The target was a bacterio-opsin linked product from Halalkalicoccus.

Target sequence: MDARPERVFEYMGSPENHLNVMPSLQRIENVEAVPSGGHRGKFRFKMVGIPIDGRFEDVEFVPHERRVYEMSGEIEGSMHYTFEPENGGTRFTCVMDVAFPSKVLDTVLRPVVRKYNEREVETMLANLKTIMEAERKTPQAA

Starting binder sequence: EKYFLFLGDKPDDEGLVKSVLVALDEDGKGIGFAFLKVFKDSDEEQEVKVQLVRLDENDNLEDVEVTVKVLPSDATKVEGDNVVEAEVEELPN

In silico complex, binder last:
């Protein structure tokens, strides 16, 4: 995407900014800093029409390079972000590894859940690209 | 195509549990899921409209609105699992 890695990392390092890129995310609350350098908090995510409540916590926070946060509650898993310089912009990679806490459900539903996660990531990436490239054209308050 | 409902453990203040509907194909492959709230251990049929996410025959993801009929619980639960059979009907679109 046509934005610097430092800016993409700063944007996606904010829990609240995820409300702008993930349409399924309804709420972020109780945000506080953690020793990893990131944040933890509570979220509400609308999954297949039903609100799912959980918690997140950054477990790896390497400025401008990597961010990993873990989720727990009614769903479990992690989000892995990498940020690499590419032709004056950023190659942003996101891996969503989120599944049901039940081992039986996780095993049975893995193929469809993987497709569901991929669709969520694709939507997030498209929205992020739009926001970052629009900001580049009319930067403000920086 | 078979549908099973994995009942949740923790009822809310109204006695409803968040449960997972599982869609299996002829080979037992998980091809879809939905979330719904139902009463646990009801002796009556329950009917709920939900959004179902499933794979079509080309493995493309689709969202469909369906009516789920949760049949009354049978006392013959296997291994103490909270799994019941469900019937699903697509709504006209």
């Amino acid at each position: 995407m046509d934005a610097r890695p430092e800016r993409v990392f700063e944007y996606m390092g904010s829990p609240e900014n995820h409300l702008n890129v993930m349409p399924s995310l309804q709420r972020i609350e109780n945000v506080e800093a953690v020793p990893s350098g990131g944040h933890r908090g509570k979220f509400r995510f609308k999954m297949v029409g039903i609100p799912i409540d959980g918690r997140f916590e950054d477990v790896e926070f390497v400025p401008h390079e990597r961010r990993v946060y873990e989720m727990s509650g009614e769903i479990e898993g992690s989000m892995h972000y990498t940020f690499e310089p590419e032709n004056g912009g950023t190659r942003f990679t996101c891996v969503m590894d989120v599944a049901f806490p039940s081992k039986v459900l996780d095993t049975v539903l893995r193929p469809v859940v993987r497709k569901y996660n991929e669709r969520e990531v694709e939507t997030m990436l498209a929205n992020l690209k739009t926001i970052m490239e629009a900001e580049r054209k009319t930067p403000q308050a920086a | 195509e078979k549908y099973f409902l994995f009942l949740g453990d923790k009822p809310d203040d109204e006695g409803l549990v968040k449960s997972v509907l599982v869609a299996l194909d002829e080979d037992g492959k998980g091809i879809g899921f939905a979330f719904l709230k139902v009463f646990k251990d009801s002796d009556e049929e329950q009917e709920v409209k939900v959004q179902l996410v499933r794979l079509d025959e080309n493995d493309n993801l689709e969202d469909v609105e369906v009516t789920v009929k949760v049949l009354p619980s049978d006392a013959t639960k296997v291994e103490g699992d909270n799994v019941v059979e469900a019937e699903v009907e697509e709504l006209p679109n």

All structures and binding outcomes here were computed, and none was tested by experiment.

The first mutant, K29A/F35Y, was made with the starting binder as the template. Binder Lys29 had rested on target Pro111, and Phe35 on target Met47, Val48, Ile50 and Phe100. With these replacements swapped in, the binder was predicted to be far weaker. No reliable bound structure emerged. Burying a hydroxyl among nonpolar side chains may have been costly, but the two replacements could not be separated.

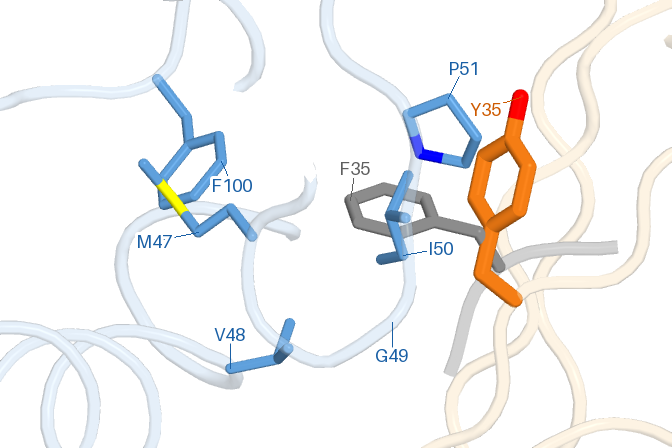
F35Y beside target Met47, Val48, Ile50 and Phe100, with the old side chain gray, the new one orange and target residues blue. Only one of the repeated predictions is pictured each time, with dashes for its possible hydrogen bonds; some don't hold up in repeat predictions, and the text doesn't count them.

In V50G/L55A, binder Val50 had made no lasting target contact, while Leu55 had lain against target Pro111, Val112 and Lys115. The pair appeared to leave predicted binding about the same, and the template was kept. Ala55 fell short of the target, but new contacts, including a salt bridge from binder Asp59 to target Lys115, may have compensated.

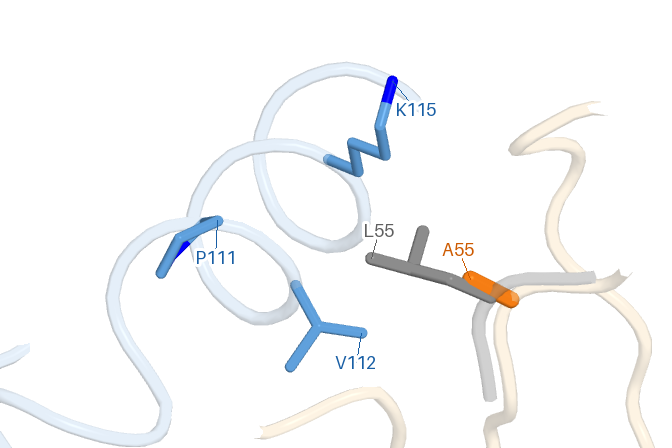
L55A with target Pro111, Val112 and Lys115.

K29R/G30I altered the binder loop where Lys29 met target Pro111 and Gly30 formed a backbone hydrogen bond with target Val108. Predicted affinity worsened greatly. Arg29 found no stable partner, and Ile30 leaned on Val108 without the hydrogen bond. Binder Val20 and Phe33 both left target Phe100, suggesting that the bulkier loop had shifted the binder.

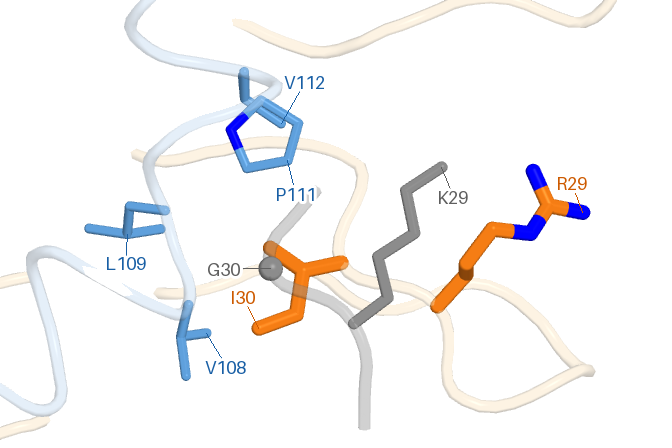
K29R/G30I with target Val108, Leu109, Pro111 and Val112.

K29A/V53R replaced binder Lys29, the neighbor of target Pro111, and Val53, which sat against target Val48 and Tyr116. The result was a far weaker binder in the prediction, with no dependable placement on the target. A long cation probably suited this nonpolar spot poorly, especially near target Arg119, although K29A, shared with the first mutant, could also have been responsible.

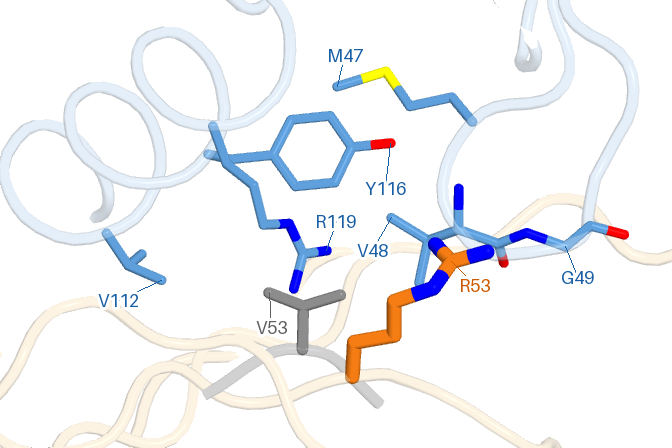
V53R, overlaid on the template's pose, with target Val48, Tyr116 and Arg119.

In K18E/D81F, binder Lys18 had touched target Ile50, hydrogen-bonded to the backbone of Pro51 and formed a salt bridge with Glu74, whereas binder Asp81 had no regular partner. The pair appeared to improve predicted binding, and this mutant became the template. Glu18 gave up the lysine's contacts, but Phe81 settled against target Ser102 and Leu105, and binder Glu79 reached target Val104. The new nonpolar contact plausibly outweighed the losses.

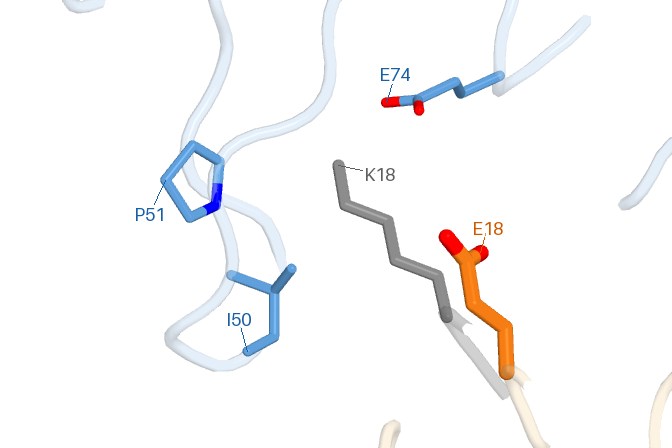
K18E with target Ile50, Pro51 and Glu74.

G32Y/F35L changed the binder's third strand, where Gly32 grazed target Leu109 and Val112, and Phe35 covered target Met47, Val48, Ile50 and Phe100. Predicted affinity fell steeply, and the complex could not be modelled with confidence. A tyrosine may not have fitted where glycine had been, though the leucine's share was unknown.

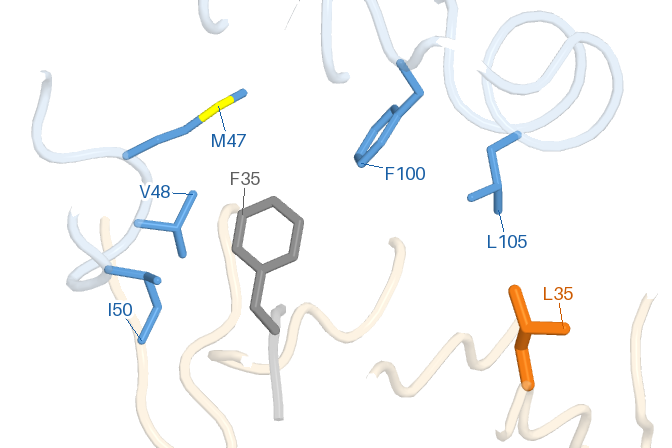
F35L, overlaid on the template's pose, with target Met47, Val48, Ile50 and Phe100.

In F6L/D59W, binder Phe6 had contacted target Leu105, and Asp59 had only brushed target Lys115. The exchange left the binder weaker in the prediction. Leu6 still met Leu105 and Trp59 reached target Pro111, but binder Val20 lost target Phe100. A new contact at the rim apparently did not repay looser packing further in.

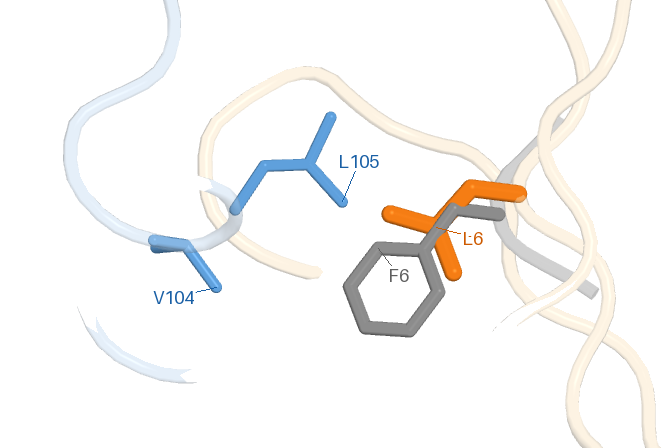
F6L with target Val104 and Leu105.

I31V/F33M involved binder Ile31, which skimmed target Val112, and Phe33, which was surrounded by target Met47, Val48, Phe100, Leu109, Val112, Val113 and Tyr116. The replacements appeared to impair predicted binding severely. Val31 behaved like the isoleucine, but Met33 missed Met47 and Phe100, while binder Val20 and Gln51 lost target Phe100 and Val48, respectively. In this mutant, the flexible methionine seemed to fill the pocket less fully than the ring.

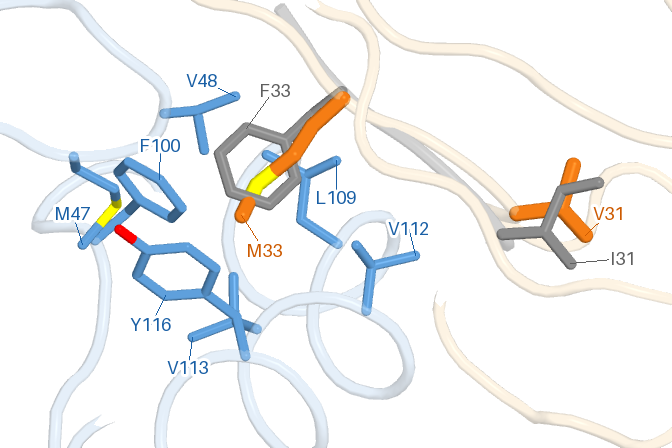
I31V/F33M with target Met47, Phe100, Leu109, Val112 and Tyr116.

F35Y/L55V replaced binder Phe35, on the target patch around Val48, and Leu55, on target Val112 and Lys115. Computed affinity dropped sharply. Tyr35 traded Val48 for target Ile52, and Val55 kept only Val112. Since even alanine had been tolerated at position 55 in another mutant, suspicion fell on the tyrosine's hydroxyl.

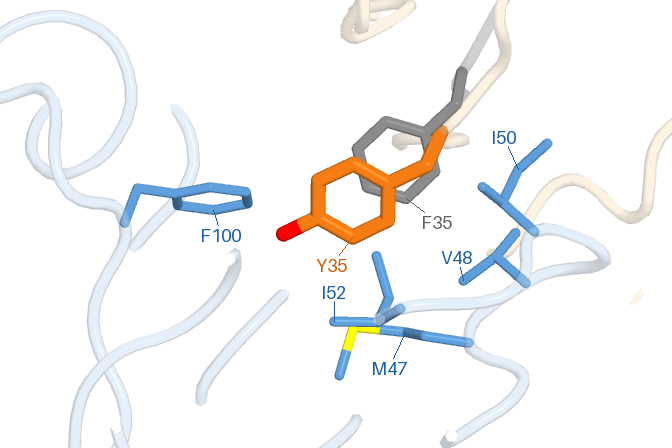
F35Y with target Met47, Val48, Ile50, Ile52 and Phe100.

F35I/L61W combined a replacement at the same binder Phe35 with one at Leu61, which lay along target Lys115, Tyr116 and Arg119. With both in place, the binder was expected to be far weaker, and no credible complex was obtained. Either the branching of isoleucine close to the backbone or the bulk of tryptophan against the target helix could have spoiled the fit.

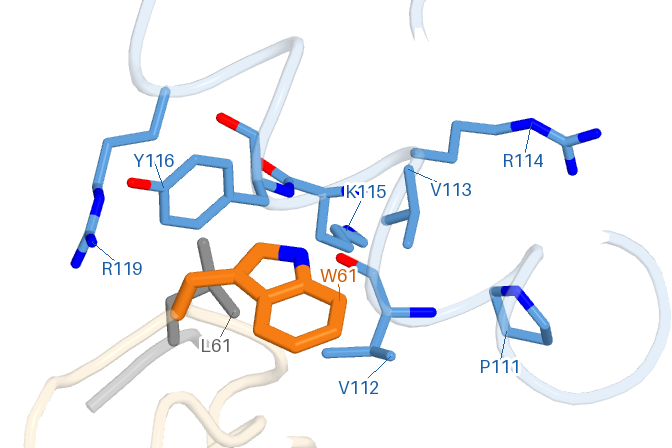
L61W, overlaid on the template's pose, with target Lys115, Tyr116 and Arg119.

F33M/L55T removed binder Phe33 from its nonpolar pocket and Leu55 from target Val112 and Lys115. This appeared to do great harm to predicted binding. Met33 again missed target Met47 and Phe100, and Thr55 kept only Lys115. The same losses at binder Val20 and Gln51 recurred, suggesting that an underfilled pocket loosened its surroundings.

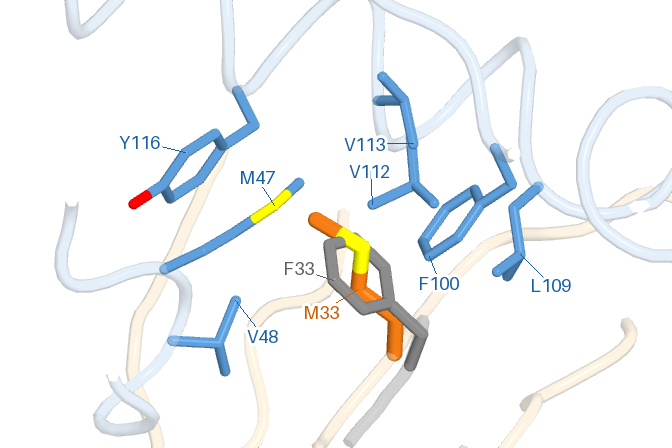
F33M with target Met47, Val48, Phe100, Leu109 and Val112.

In F35L/T67L, binder Phe35 had touched target Met47, Val48, Ile50 and Phe100, while Thr67 had no persistent target contact. Predicted affinity improved, and the mutant became the template. Leu35 kept all of the ring's partners, so the patch did not require an aromatic residue, and the earlier G32Y/F35L result pointed more toward Tyr32. Leu67 made no lasting contact either, and the contacts alone did not explain the gain.

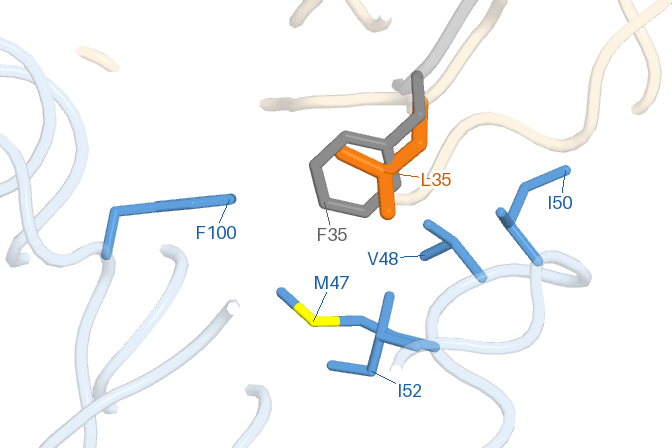
F35L with target Met47, Val48, Ile50 and Phe100.

E18K/V50A replaced binder Glu18, which lay near the like charge of target Glu74, and Val50, which did not engage the target. Swapping these in gave a stronger predicted binder, adopted as the template. Lys18 recovered target Ile50, the hydrogen bond to the Pro51 backbone and the salt bridge with Glu74, while Ala50 stayed out of contact. Turning repulsion into attraction was the likely benefit, which suggested that Phe81 had driven the earlier gain.

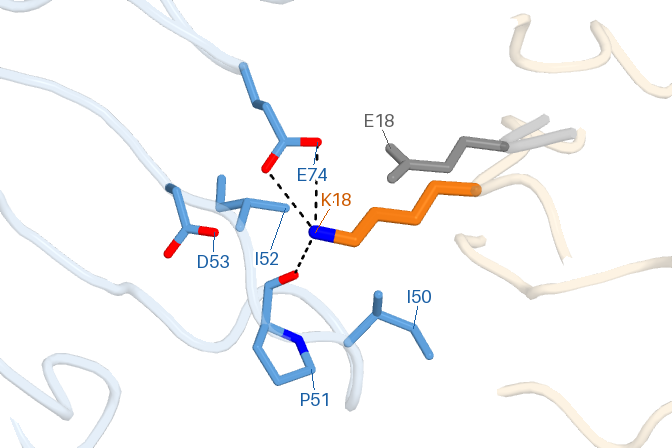
E18K with target Ile50, Pro51 and Glu74.

In L35F/L61F, binder Leu35 had occupied the target patch around Val48 and Ile50, and Leu61 had met target Lys115, Tyr116 and Arg119. The pair appeared to impair modelled binding greatly. Phe35 added target Ile52 and Phe61 added target Val112, but binder Gln51 and Leu55 lost target Val48 and Pro111, respectively. Earlier templates had carried Phe35, so crowding by the ring at position 61 seemed the likelier cause.

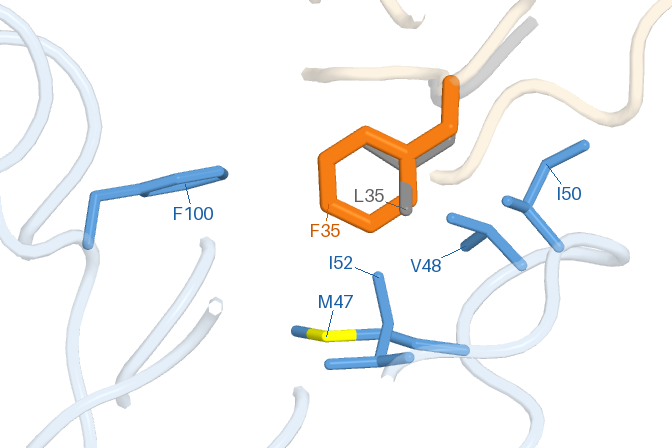
L35F with target Met47, Val48, Ile50, Ile52 and Phe100.

L24D/F33W changed binder Leu24, at the fringe of target Val108, and the enclosed Phe33. Predicted affinity was much reduced. Asp24 remained marginal, and Trp33 kept the pocket contacts except target Val113. So small a change hardly explained the drop, though an oversized ring or a charge beside a nonpolar surface might have contributed.

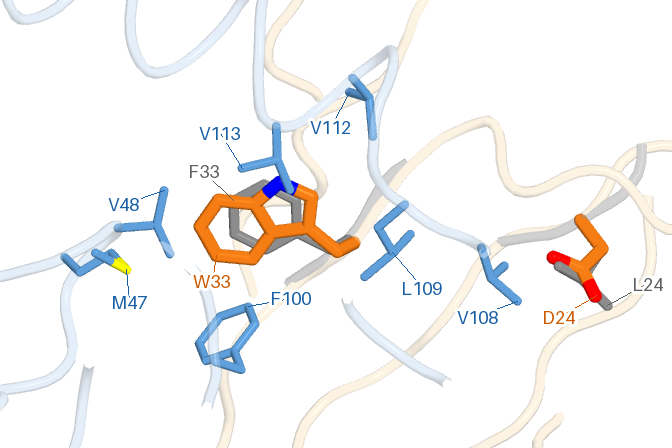
L24D/F33W with target Phe100, Val108, Leu109, Val112 and Val113.

In Q51W/V53L, binder Gln51 had touched target Val48 and hydrogen-bonded to the backbone of Gly49, while Val53 met target Val48 and Tyr116. The mutant was predicted to bind much like the template, which was retained. Both new side chains kept the packing partners, but the hydrogen bond disappeared and binder Phe33 lost Tyr116. Added nonpolar surface perhaps just offset these losses.

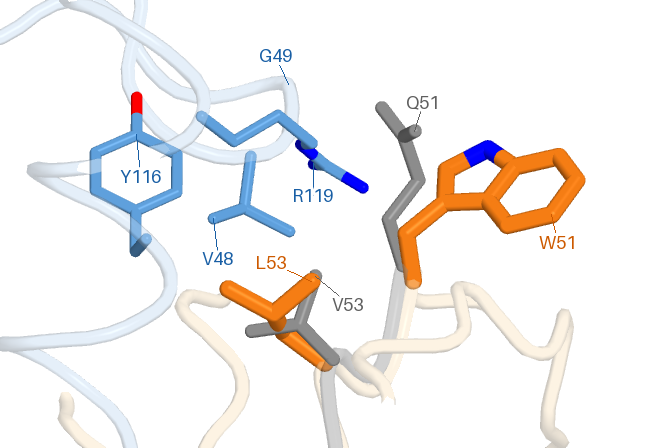
Q51W/V53L with target Val48, Gly49 and Tyr116.

F33M/F81E replaced binder Phe33 in its pocket and Phe81 on target Ser102 and Leu105. It appeared to have essentially no effect on predicted binding, and the template stood. This time Met33 held target Met47 and Phe100, losing only Val48, while Glu81 hydrogen-bonded to Ser102 and touched target Val104. Methionine therefore seemed workable when it reached across the pocket, though why it did so here was unclear.

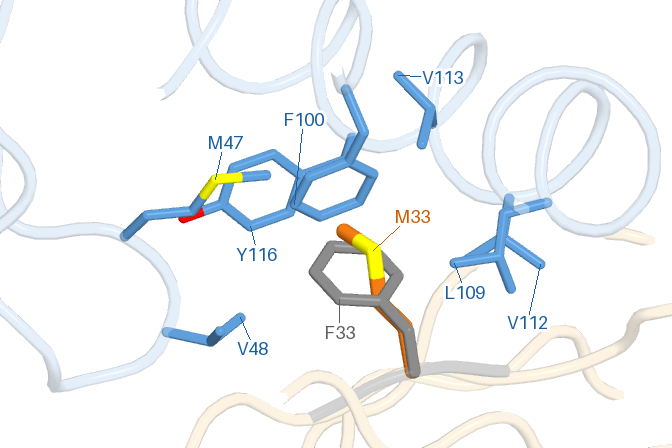
F33M with target Met47, Val48, Phe100, Leu109 and Tyr116.

In G30S/F33T, binder Gly30 had lightly touched target Val108, and Phe33 had spanned the pocket from target Met47 to Tyr116. Computed affinity worsened greatly. Ser30 packed against Val108 and hydrogen-bonded to its backbone, but Thr33 retained only target Leu109. A small polar residue probably left a cavity that the new bond could not pay for.

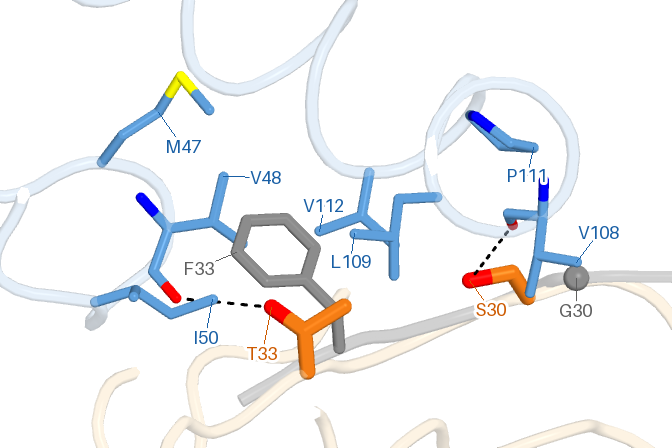
G30S/F33T with target Met47, Val48, Val108, Leu109 and Val112.

G30F/L61W replaced binder Gly30, beside target Val108, and Leu61, against target Lys115, Tyr116 and Arg119. The binder ended up far weaker in the prediction, with no trustworthy bound arrangement. Either ring might have obstructed the target helix, as bulky replacements at both positions had accompanied large losses before.

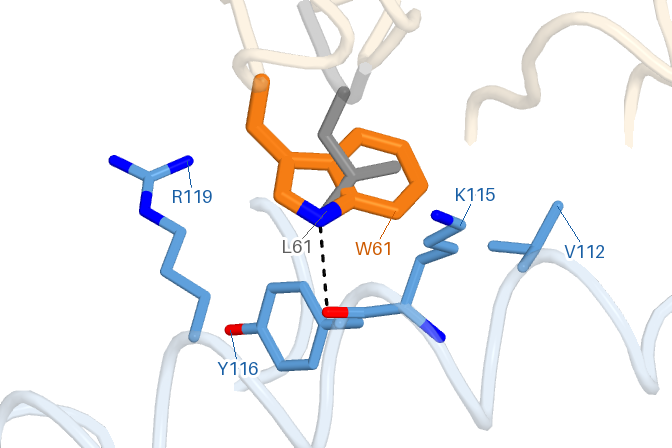
L61W with target Val112, Lys115, Tyr116 and Arg119.

The best design overall was the template produced by E18K/V50A, which differed from the start by F35L/V50A/T67L/D81F. It was predicted to bind far better than the starting binder, through a confidently modelled interface.

Final binder sequence: EKYFLFLGDKPDDEGLVKSVLVALDEDGKGIGFALLKVFKDSDEEQEVKAQLVRLDENDNLEDVEVLVKVLPSDATKVEGFNVVEAEVEELPN

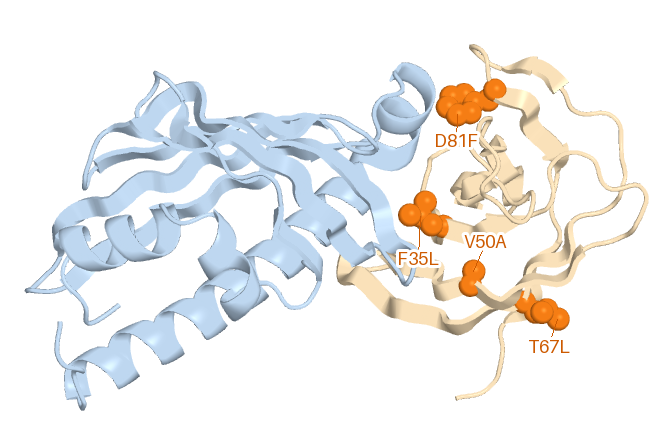
The final complex, with the target pale blue, the binder pale orange and side chains that differ from the start as orange spheres.

The predictions favored a binder sheet presenting closely fitted nonpolar side chains to the target's helical surface and the neighboring Met47, Val48, Ile50 and Phe100. Binder position 33 was central and was served most reliably by phenylalanine, with methionine tolerated in only one setting. Leucine suited position 35, and Val20, Val22, Val53, Leu55 and Leu61 completed the packing, with some latitude at 53 and 55. Binder Phe6 and Phe81 covered the region around target Leu105, although glutamate at 81 offered a polar alternative.

At the edges, the predictions favored complementary polar groups: binder Lys18 opposite target Glu74, Gln51 at the backbone of target Gly49, and Asp63 opposite target Arg119. They disfavored mutants with bulk at binder positions 30 and 32, aromatic rings at 61, threonine or tryptophan at 33, tyrosine or isoleucine at 35, arginine at 53, or a replacement of Lys29. Because replacements were always made in pairs, each of these preferences remained an inference.